# Fitting a minibinder to NasT

The starting design is a 67-residue minibinder whose two helices lie against the C-terminal region of its target, the response regulator NasT from unclassified Lachnospiraceae. Its tail reaches toward the target's N-terminal portion. Every structure and binding outcome here is computed, and none is measured.

Target: MGSVILAIPNQQTAGKISEILSRHDYTPDAMCMLGSEVLRAAGSYDYGVVIMTRRLRDMSYTELYEYLPEHFQLLVITSETDDYRPRDGLLRLSSPFKSSDLINTVDMMFSSLEGAVKKKRKPQRSLEDKMKIDKAKLLLMDRNDMTEPEAFRYIQKTSMDMGRTMVESAEMILMLNWDR

Starting design: SAADEVWDALVAMIERAKEIAERLPSEEEAERLQRRTFDRFYEIVEAFGRAQARASGNYVDIDKLSQ

Structure prediction before any mutation:
């Protein structure tokens, strides 16, 4: 069963994010102030998404990422342009953002996580979708000199702007790589 | 919607470019068209995204929520 863990020390911000998430059936299962609390909560759920700011009182997002179980992904909300090292299962959402940007990002993160779970049961559709997204990223990296995180953000932004899923955007981008 | 109309236009543009590429006399010319089509796709998506950002009023700004 998928979970949402929110770790935003600013109560006003946490409340607003929680409200947005709840309206889209992502009501946070845990509201934490410390990274240690996040890690403990993550042990209680099969898989999920942690949504946090750059730093909690006891640790930074990079430290939390290092301890986070593989069945969890991490979304960092920040207005800063800090040195960001792209990693699997670690995403950044830059403030200010539309509420739809948050929801689309969380949707995609759960789609990826549930694809991994379905891989043990019936992985075919989820694997194909992931492969299409991966192929679109590689195309952008090869043809447009994008880094992997730049390619991912481009697909994500395209999806948000066009009101499409990541897979739909990836499919459109792959159409540009036709064979003669 | 406006987004759907742009999306359909992008699909049509790509399909048209593929048809033209199949009829071009060399693989080099077909590749040039493909790169130009990709560049045009990128330009349209960026322009639409900027227009959407200006029209949208539903933003969350973590720096301003505490004010």
């Amino acid at each position: 069963m998928g979970s949402v863990i929110l770790a935003i020390p600013n109560q006003q911000t946490a409340g607003k994010i929680s409200e947005i998430l709840s309206r889209h059936d992502y009501t946070p299962d845990a509201m934490c102030m410390l990274g240690s609390e996040v890690l403990r909560a993550a042990g209680s759920y099969d898989y999920g998404v942690v949504i946090m700011t750059r730093r909690l009182r006891d640790m930074s997002y990079t430290e939390l990422y290092e301890y986070l179980p593989e069945h969890f992904q991490l979304l960092v909300i920040t207005s800063e342009t800090d040195d960001y090292r792209p990693r699997d299962g670690l995403l950044r959402l830059s403030s200010p953002f539309k509420s739809s940007d948050l929801i689309n990002t969380v949707d995609m993160m759960f789609s990826s996580l549930e694809g991994a779970v379905k891989k043990k049961r019936k992985p075919q559709r989820s694997l194909e979708d992931k492969m299409k997204i991966d192929k679109a990223k590689l195309l952008l990296m090869d043809r447009n000199d994008m880094t992997e995180p730049e390619a991912f953000r481009y697909i994500q932004k395209t999806s948000m702007d066009m009101g499409r899923t990541m897979v739909e955007s990836a499919e459109m981008i792959l159409m540009l790589n036709w064979d003669r | 919607s406006a987004a759907d109309e742009v999306w359909d236009a992008l699909v049509a543009m790509i399909e048209r470019a593929k048809e033209i590429a199949e009829r071009l006399p060399s693989e080099e010319e077909a590749e040039r068209l493909q790169r130009r089509t990709f560049d045009r796709f990128y330009e349209i998506v960026e322009a639409f995204g900027r227009a959407q950002a200006r029209a949208s009023g539903n933003y969350v700004d973590i720096d301003k929520l505490s004010q």

The binder's helices cover a largely hydrophobic target surface that includes Tyr154, Met162, Met172, Leu176 and Trp178. Substitutions are always in the binder, and residues numbered above 67 always belong to the target.

## Around the target's Trp178

Q: Glu27 grazes the target's Arg180. What verdict would you give Glu27 to Arg?

A: Neutral; predicted binding is about flat, and the starting design stays. Arg27 also only grazes Arg180, perhaps too lightly for its charge to matter.

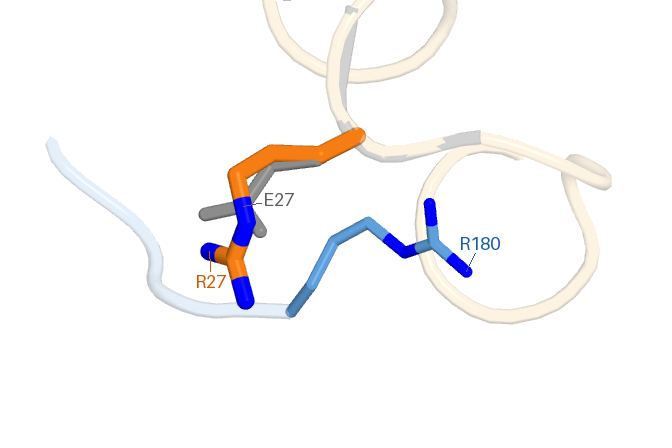
Glu27 to Arg beside Arg180, with the old side chain gray, the new one orange and the target's residues blue. These views use one predicted model apiece and draw its polar contacts as dashes; the text counts only contacts that most of the models share.

Q: Ala17 rests on the target's Trp178, and Ala30 on Arg180. Could Ala17 to Leu with Ala30 to Gly give a tighter hold?

A: No, a looser hold is predicted, with no reliable pose. Leucine may crowd Trp178, or flexible glycine may weaken the second helix.

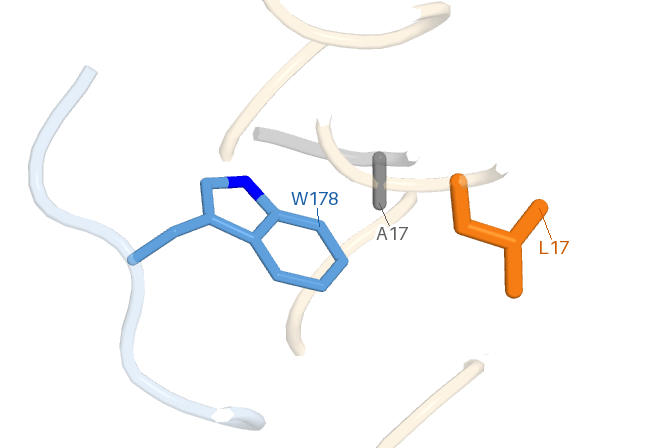
Ala17 to Leu beside the target's Trp178.

Q: Lys18 lies against the target's Trp178, and Phe48 against Met162. Does Lys18 to Arg with Phe48 to Tyr reduce binding?

A: Yes, it reduces predicted binding. Both substitutions are conservative, and the pose is too uncertain to show which is responsible.

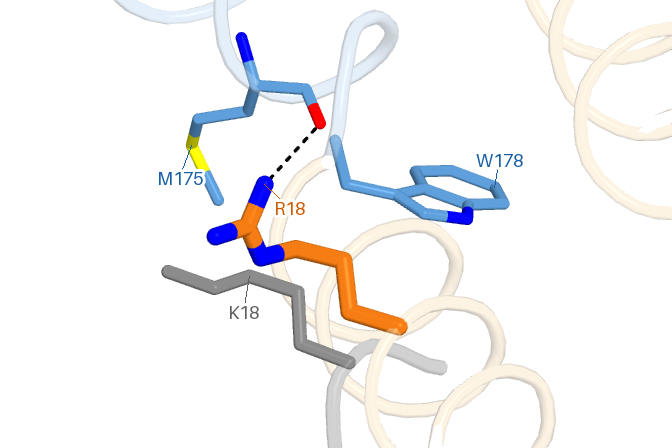
Lys18 to Arg near the target's Met175 and Trp178.

Q: Ile14 nestles among the target's Met172, Met175, Leu176 and Trp178. Would you rate Ile14 to Leu as positive, negative or null for affinity?

A: Negative, by prediction, and the binder has no dependable placement. Leucine matches isoleucine in size and is similarly hydrophobic, so where the side chain branches probably matters.

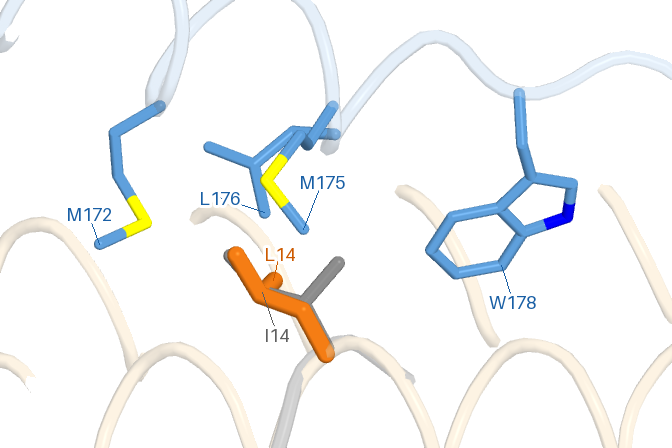
Ile14 to Leu among the target's Met172, Met175, Leu176 and Trp178.

## The second helix and neighbouring loops

Q: Phe41 contacts the target's Tyr154, Met172, Ile173 and Leu176. Glu15 brushes Met175, while Leu24 and Ser26 brush Arg180. Which way does affinity shift with Glu15 to Trp, Leu24 to Gln, Ser26 to Ala and Phe41 to Arg?

A: Downward; predicted affinity drops sharply, and no convincing pose emerges. Burying arginine's charge in a hydrophobic patch is a plausible cause, though this trial does not isolate it.

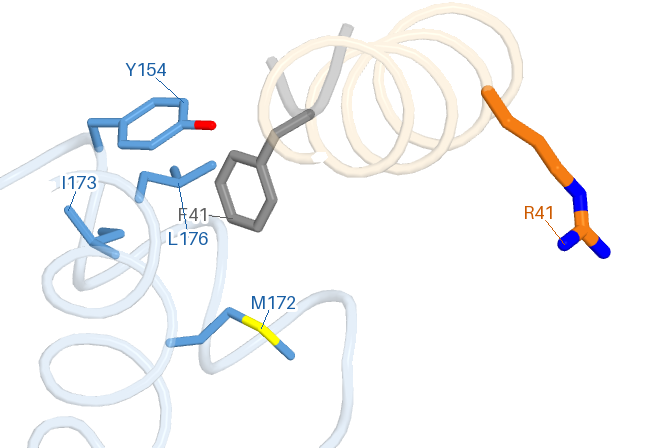
Phe41 to Arg among the target's Tyr154, Met172, Ile173 and Leu176.

Q: Thr37 leans on the target's Trp178, while Val60 has no steady partner. What is your verdict on Thr37 to Val with Val60 to Ile?

A: Unfavourable; computed binding goes down. The placement is uncertain, so contacts cannot explain the loss.

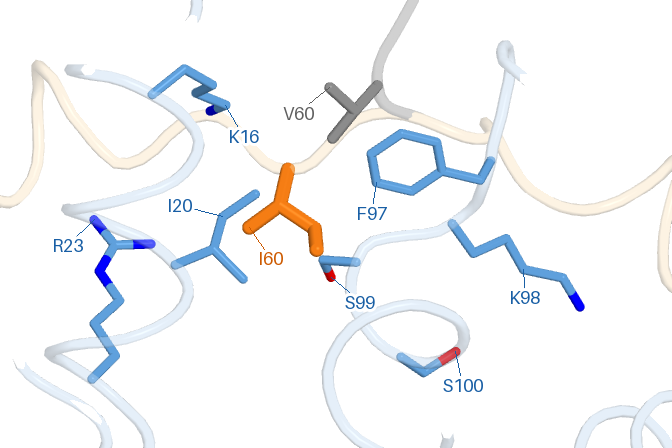
Val60 to Ile near the target's Lys16, Ile20 and Phe97.

Q: Ala21 touches the target's Trp178 and Tyr42 touches Tyr154, while Asp61 and Leu65 lack steady contacts. Could Ala21 to Val, Tyr42 to Phe, Asp61 to Ser and Leu65 to Asp tighten the hold?

A: No, the modelled hold stays similar. Val21 adds Arg180, and Phe42 adds Leu140, Asn144 and Met146, but touching more of the target brings no net gain.

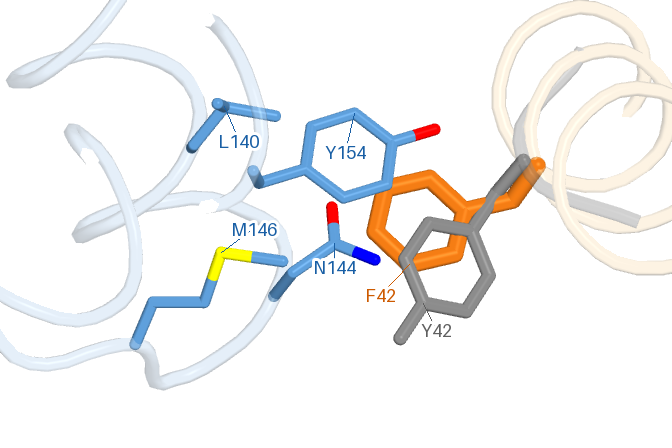
Tyr42 to Phe beside the target's Leu140, Asn144, Met146 and Tyr154.

Q: Ser56 has no lasting contact, and Asp63 skims the target's Ser95. Does Ser56 to Glu with Asp63 to Glu reduce binding?

A: No, predicted binding holds. The pose shifts, but neither glutamate finds a steady partner. The starting design remains the best design so far.

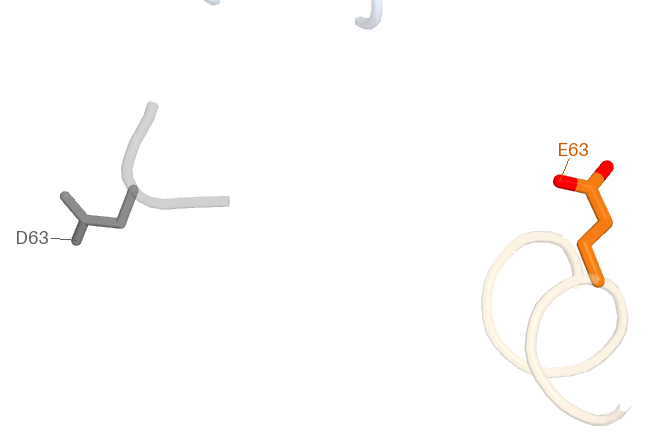
Asp63 to Glu, with no target residue near enough to draw.

Q: Phe38 sits against the target's Leu139, Leu140, Asn144 and Leu176. Is Phe38 to Trp positive, negative or null for affinity?

A: Strongly positive, by prediction, and this becomes the best design so far. Trp38 meets Leu139, Arg143, Ile173 and Leu176, and hydrogen-bonds to the Leu176 backbone. Its larger ring probably fills the site better while offering an NH group that phenylalanine lacks. Elsewhere, the binder's Gln52 gains a hydrogen bond to the Asp161 backbone.

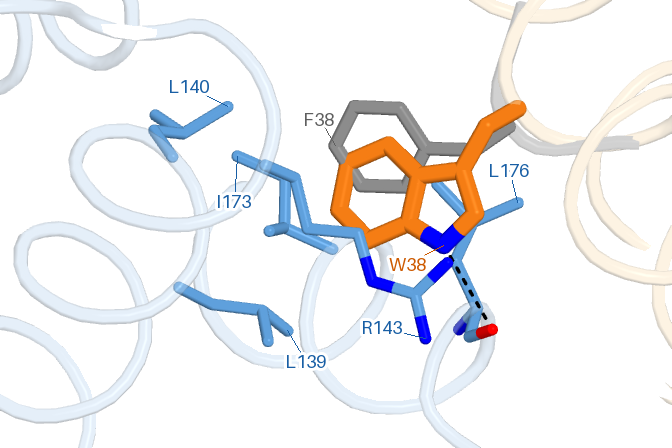
Phe38 to Trp among the target's Leu139, Leu140, Arg143, Ile173 and Leu176.

## Both helices, from the target's Tyr154 to Trp178

Q: Ala17 still rests on the target's Trp178, and Tyr42 now touches Leu140, Asn144 and Tyr154. Which way do Ala17 to Ile and Tyr42 to Thr move affinity?

A: Downward; expected affinity falls steeply. Ile17 keeps Trp178, while Thr42 retains only Tyr154, with a hydrogen bond. The binder's Ala3 and Leu10 lose contacts, so added bulk may displace the first helix, though reduced packing at position 42 could also contribute.

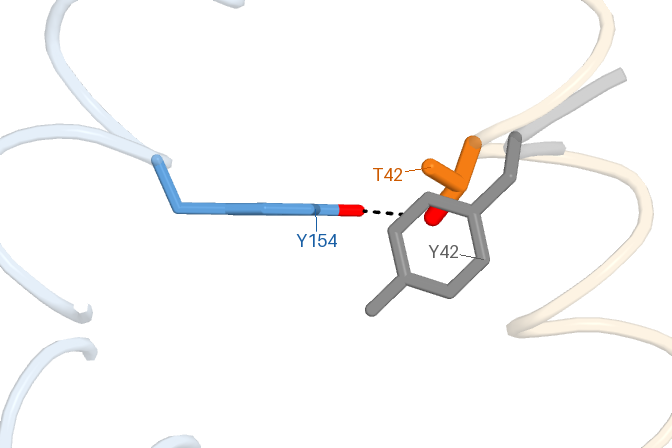
Tyr42 to Thr beside the target's Tyr154.

Q: Ile14 contacts the target's Met175, Leu176 and Trp178, and Val45 skims Tyr154, Thr158 and Met162. Ala55 has no steady partner, and Leu65 touches the target's Thr13 and Lys16. What verdict fits Ile14 to Val, Val45 to Leu, Ala55 to Glu and Leu65 to Phe?

A: Very unfavourable; predicted binding goes far down. Val14 keeps the same partners, Leu45 presses closer, and Phe65 moves to the target's Asn10 and Gln12. The binder's Phe41 loses Tyr154 and Gln52 loses its hydrogen bond, suggesting a disturbed fit with no single clear cause.

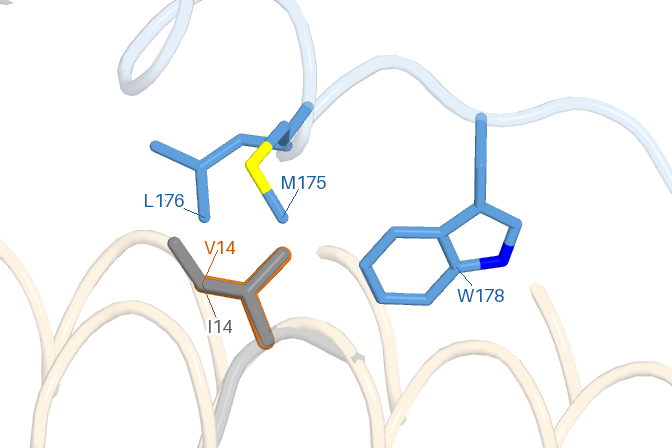
Ile14 to Val beside the target's Met175, Leu176 and Trp178.

Q: Gln34 hydrogen-bonds to the target's Arg143 and the backbones of Leu176 and Trp178. Glu15 touches Met175, Phe48 touches Met162, and Gly49 grazes Lys157 and Asp161. Could Glu15 to Asp, Gln34 to Leu, Phe48 to Tyr and Gly49 to Lys tighten the hold?

A: No, a far looser hold is predicted, without a trustworthy pose. Leucine's side chain cannot make glutamine's hydrogen bonds, which may explain part of the loss.

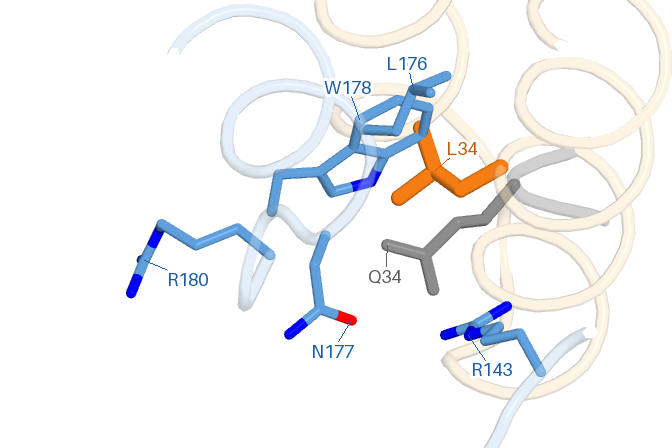
Gln34 to Leu near the target's Arg143, Leu176 and Trp178.

Q: Tyr42 lies against the target's Leu140, Asn144 and Tyr154, while Ser56 has no steady contact. Does Tyr42 to Leu with Ser56 to Asp reduce binding?

A: No, it increases predicted binding, and both substitutions carry forward. Leu42 keeps only Tyr154, and Asp56 finds no steady partner. The binder's Trp38 gains Leu140 and switches its hydrogen bond to Asn144. Leucine may give that ring room to settle, though the aspartate's share is unknown.

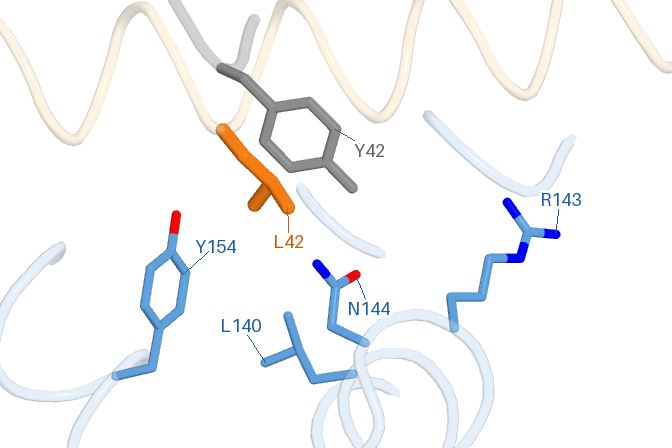
Tyr42 to Leu near the target's Leu140, Arg143, Asn144 and Tyr154.

Q: Val45 now rests on the target's Thr158. Would you rate Val45 to His as positive, negative or null?

A: Strongly negative for computed affinity. His45 hydrogen-bonds to Tyr154 and Thr158, so the contacts do not explain the drop. Fitting a larger, polar ring here may cost more than those bonds repay.

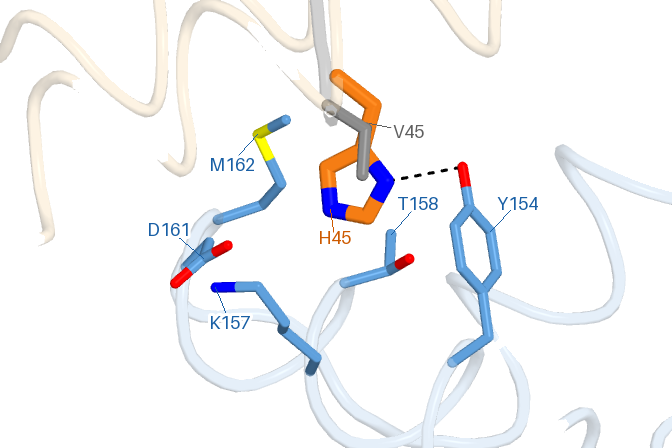
Val45 to His near the target's Tyr154, Thr158 and Met162.

## The tail and the helix edges

Q: Ala17 touches the target's Trp178, which Leu33 only brushes. Leu42 contacts Tyr154, and Ser66 skims the target's Asn10 and Thr13. Where does affinity go with Ala17 to Leu, Leu33 to Tyr, Leu42 to Ala and Ser66 to Pro?

A: Downward; predicted affinity drops greatly, and the pose is unresolved. Crowding at position 17 is again a suspect, as is lost packing at position 42.

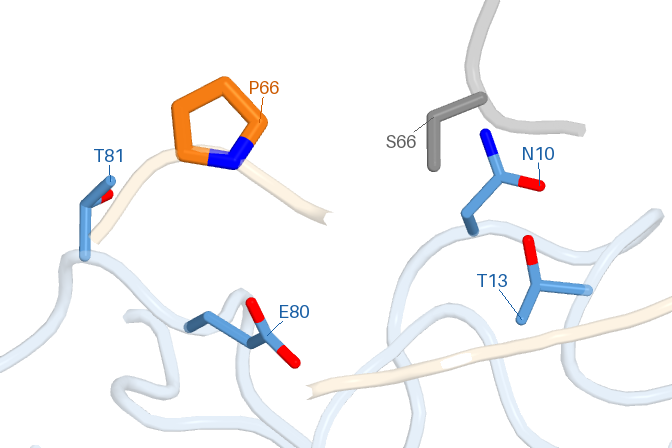
Ser66 to Pro near the target's Asn10, Thr13, Glu80 and Thr81.

Q: Val6 touches the target's Met162. Ile62 sits among the target's Thr13, Ile77, Thr78 and Ser95, with its backbone hydrogen-bonded to Ser95. What is your verdict on Val6 to Asp with Ile62 to Asn?

A: Very unfavourable; modelled binding falls sharply. Asp6 hardly reaches Met162, and Asn62 has no steady contact. Both sites probably prefer hydrophobic side chains, though their effects cannot be separated.

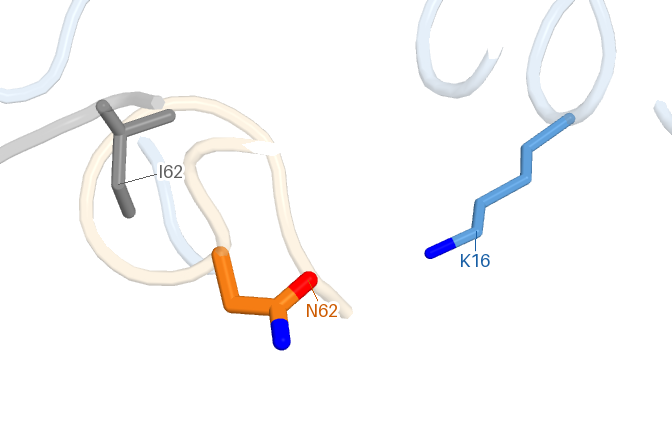
Ile62 to Asn near the target's Lys16.

Q: Asp61 hydrogen-bonds to the target's Ser95 and touches Pro96, and Leu65 meets the target's Thr13 and Lys16. The binder's Leu24 and Arg35 lack steady partners. Could Leu24 to Ile, Arg35 to Glu, Asp61 to Tyr and Leu65 to Lys tighten the hold?

A: Yes, a tighter hold is predicted, and all four are kept. Tyr61 lies on Pro96, Glu35 grazes Arg143, and Ile24 and Lys65 make no steady contact. An aromatic ring against proline may help, as may a negative charge near arginine, but neither is tested alone.

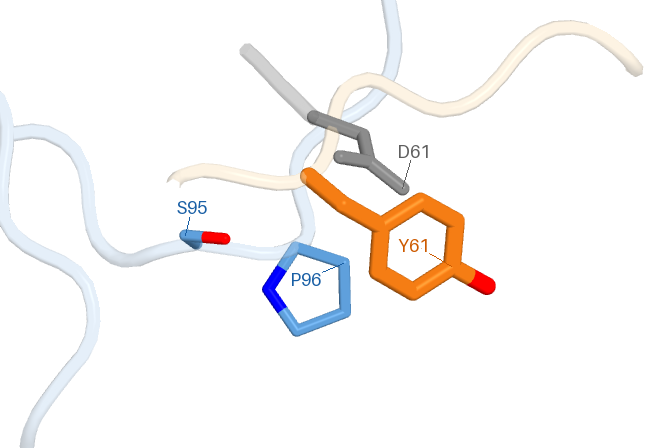
Asp61 to Tyr beside the target's Ser95 and Pro96.

## The whole interface

The best design overall carries Leu24 to Ile, Arg35 to Glu, Phe38 to Trp, Tyr42 to Leu, Ser56 to Asp, Asp61 to Tyr and Leu65 to Lys. Its interface is confidently modelled, and it is predicted to bind far better than the start.

Final design: SAADEVWDALVAMIERAKEIAERIPSEEEAERLQERTWDRFLEIVEAFGRAQARADGNYVYIDKKSQ

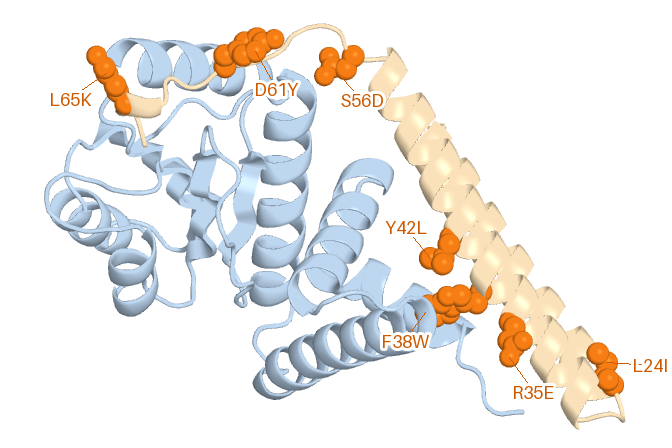
The final complex, with the target pale blue, the binder pale orange and side chains that differ from the start as orange spheres.

The predictions favour a closely fitted hydrophobic face. Single substitutions give the clearest guidance: tryptophan at binder position 38, isoleucine over leucine at 14, and valine over histidine at 45. Around these, the binder's Val6, Trp7, Phe41, Leu42 and Phe48 cover the target from Tyr154 to Leu176, while Gln34 hydrogen-bonds to the target's backbone and Asp4 pairs with Arg164. In the final tail, the binder's Asp56 hydrogen-bonds to Ser100, and its hydrophobic stretch from Tyr59 to Ile62 lies along the target's Ser95 to Lys98.

With less certainty, because these substitutions come in groups, the predictions disfavour bulk at binder position 17, leucine at 34, charge at 6 or 41, small side chains at 42, tyrosine at 48 and a polar side chain at 62. They appear to reward side chains that suit the available space more than those that merely add contacts.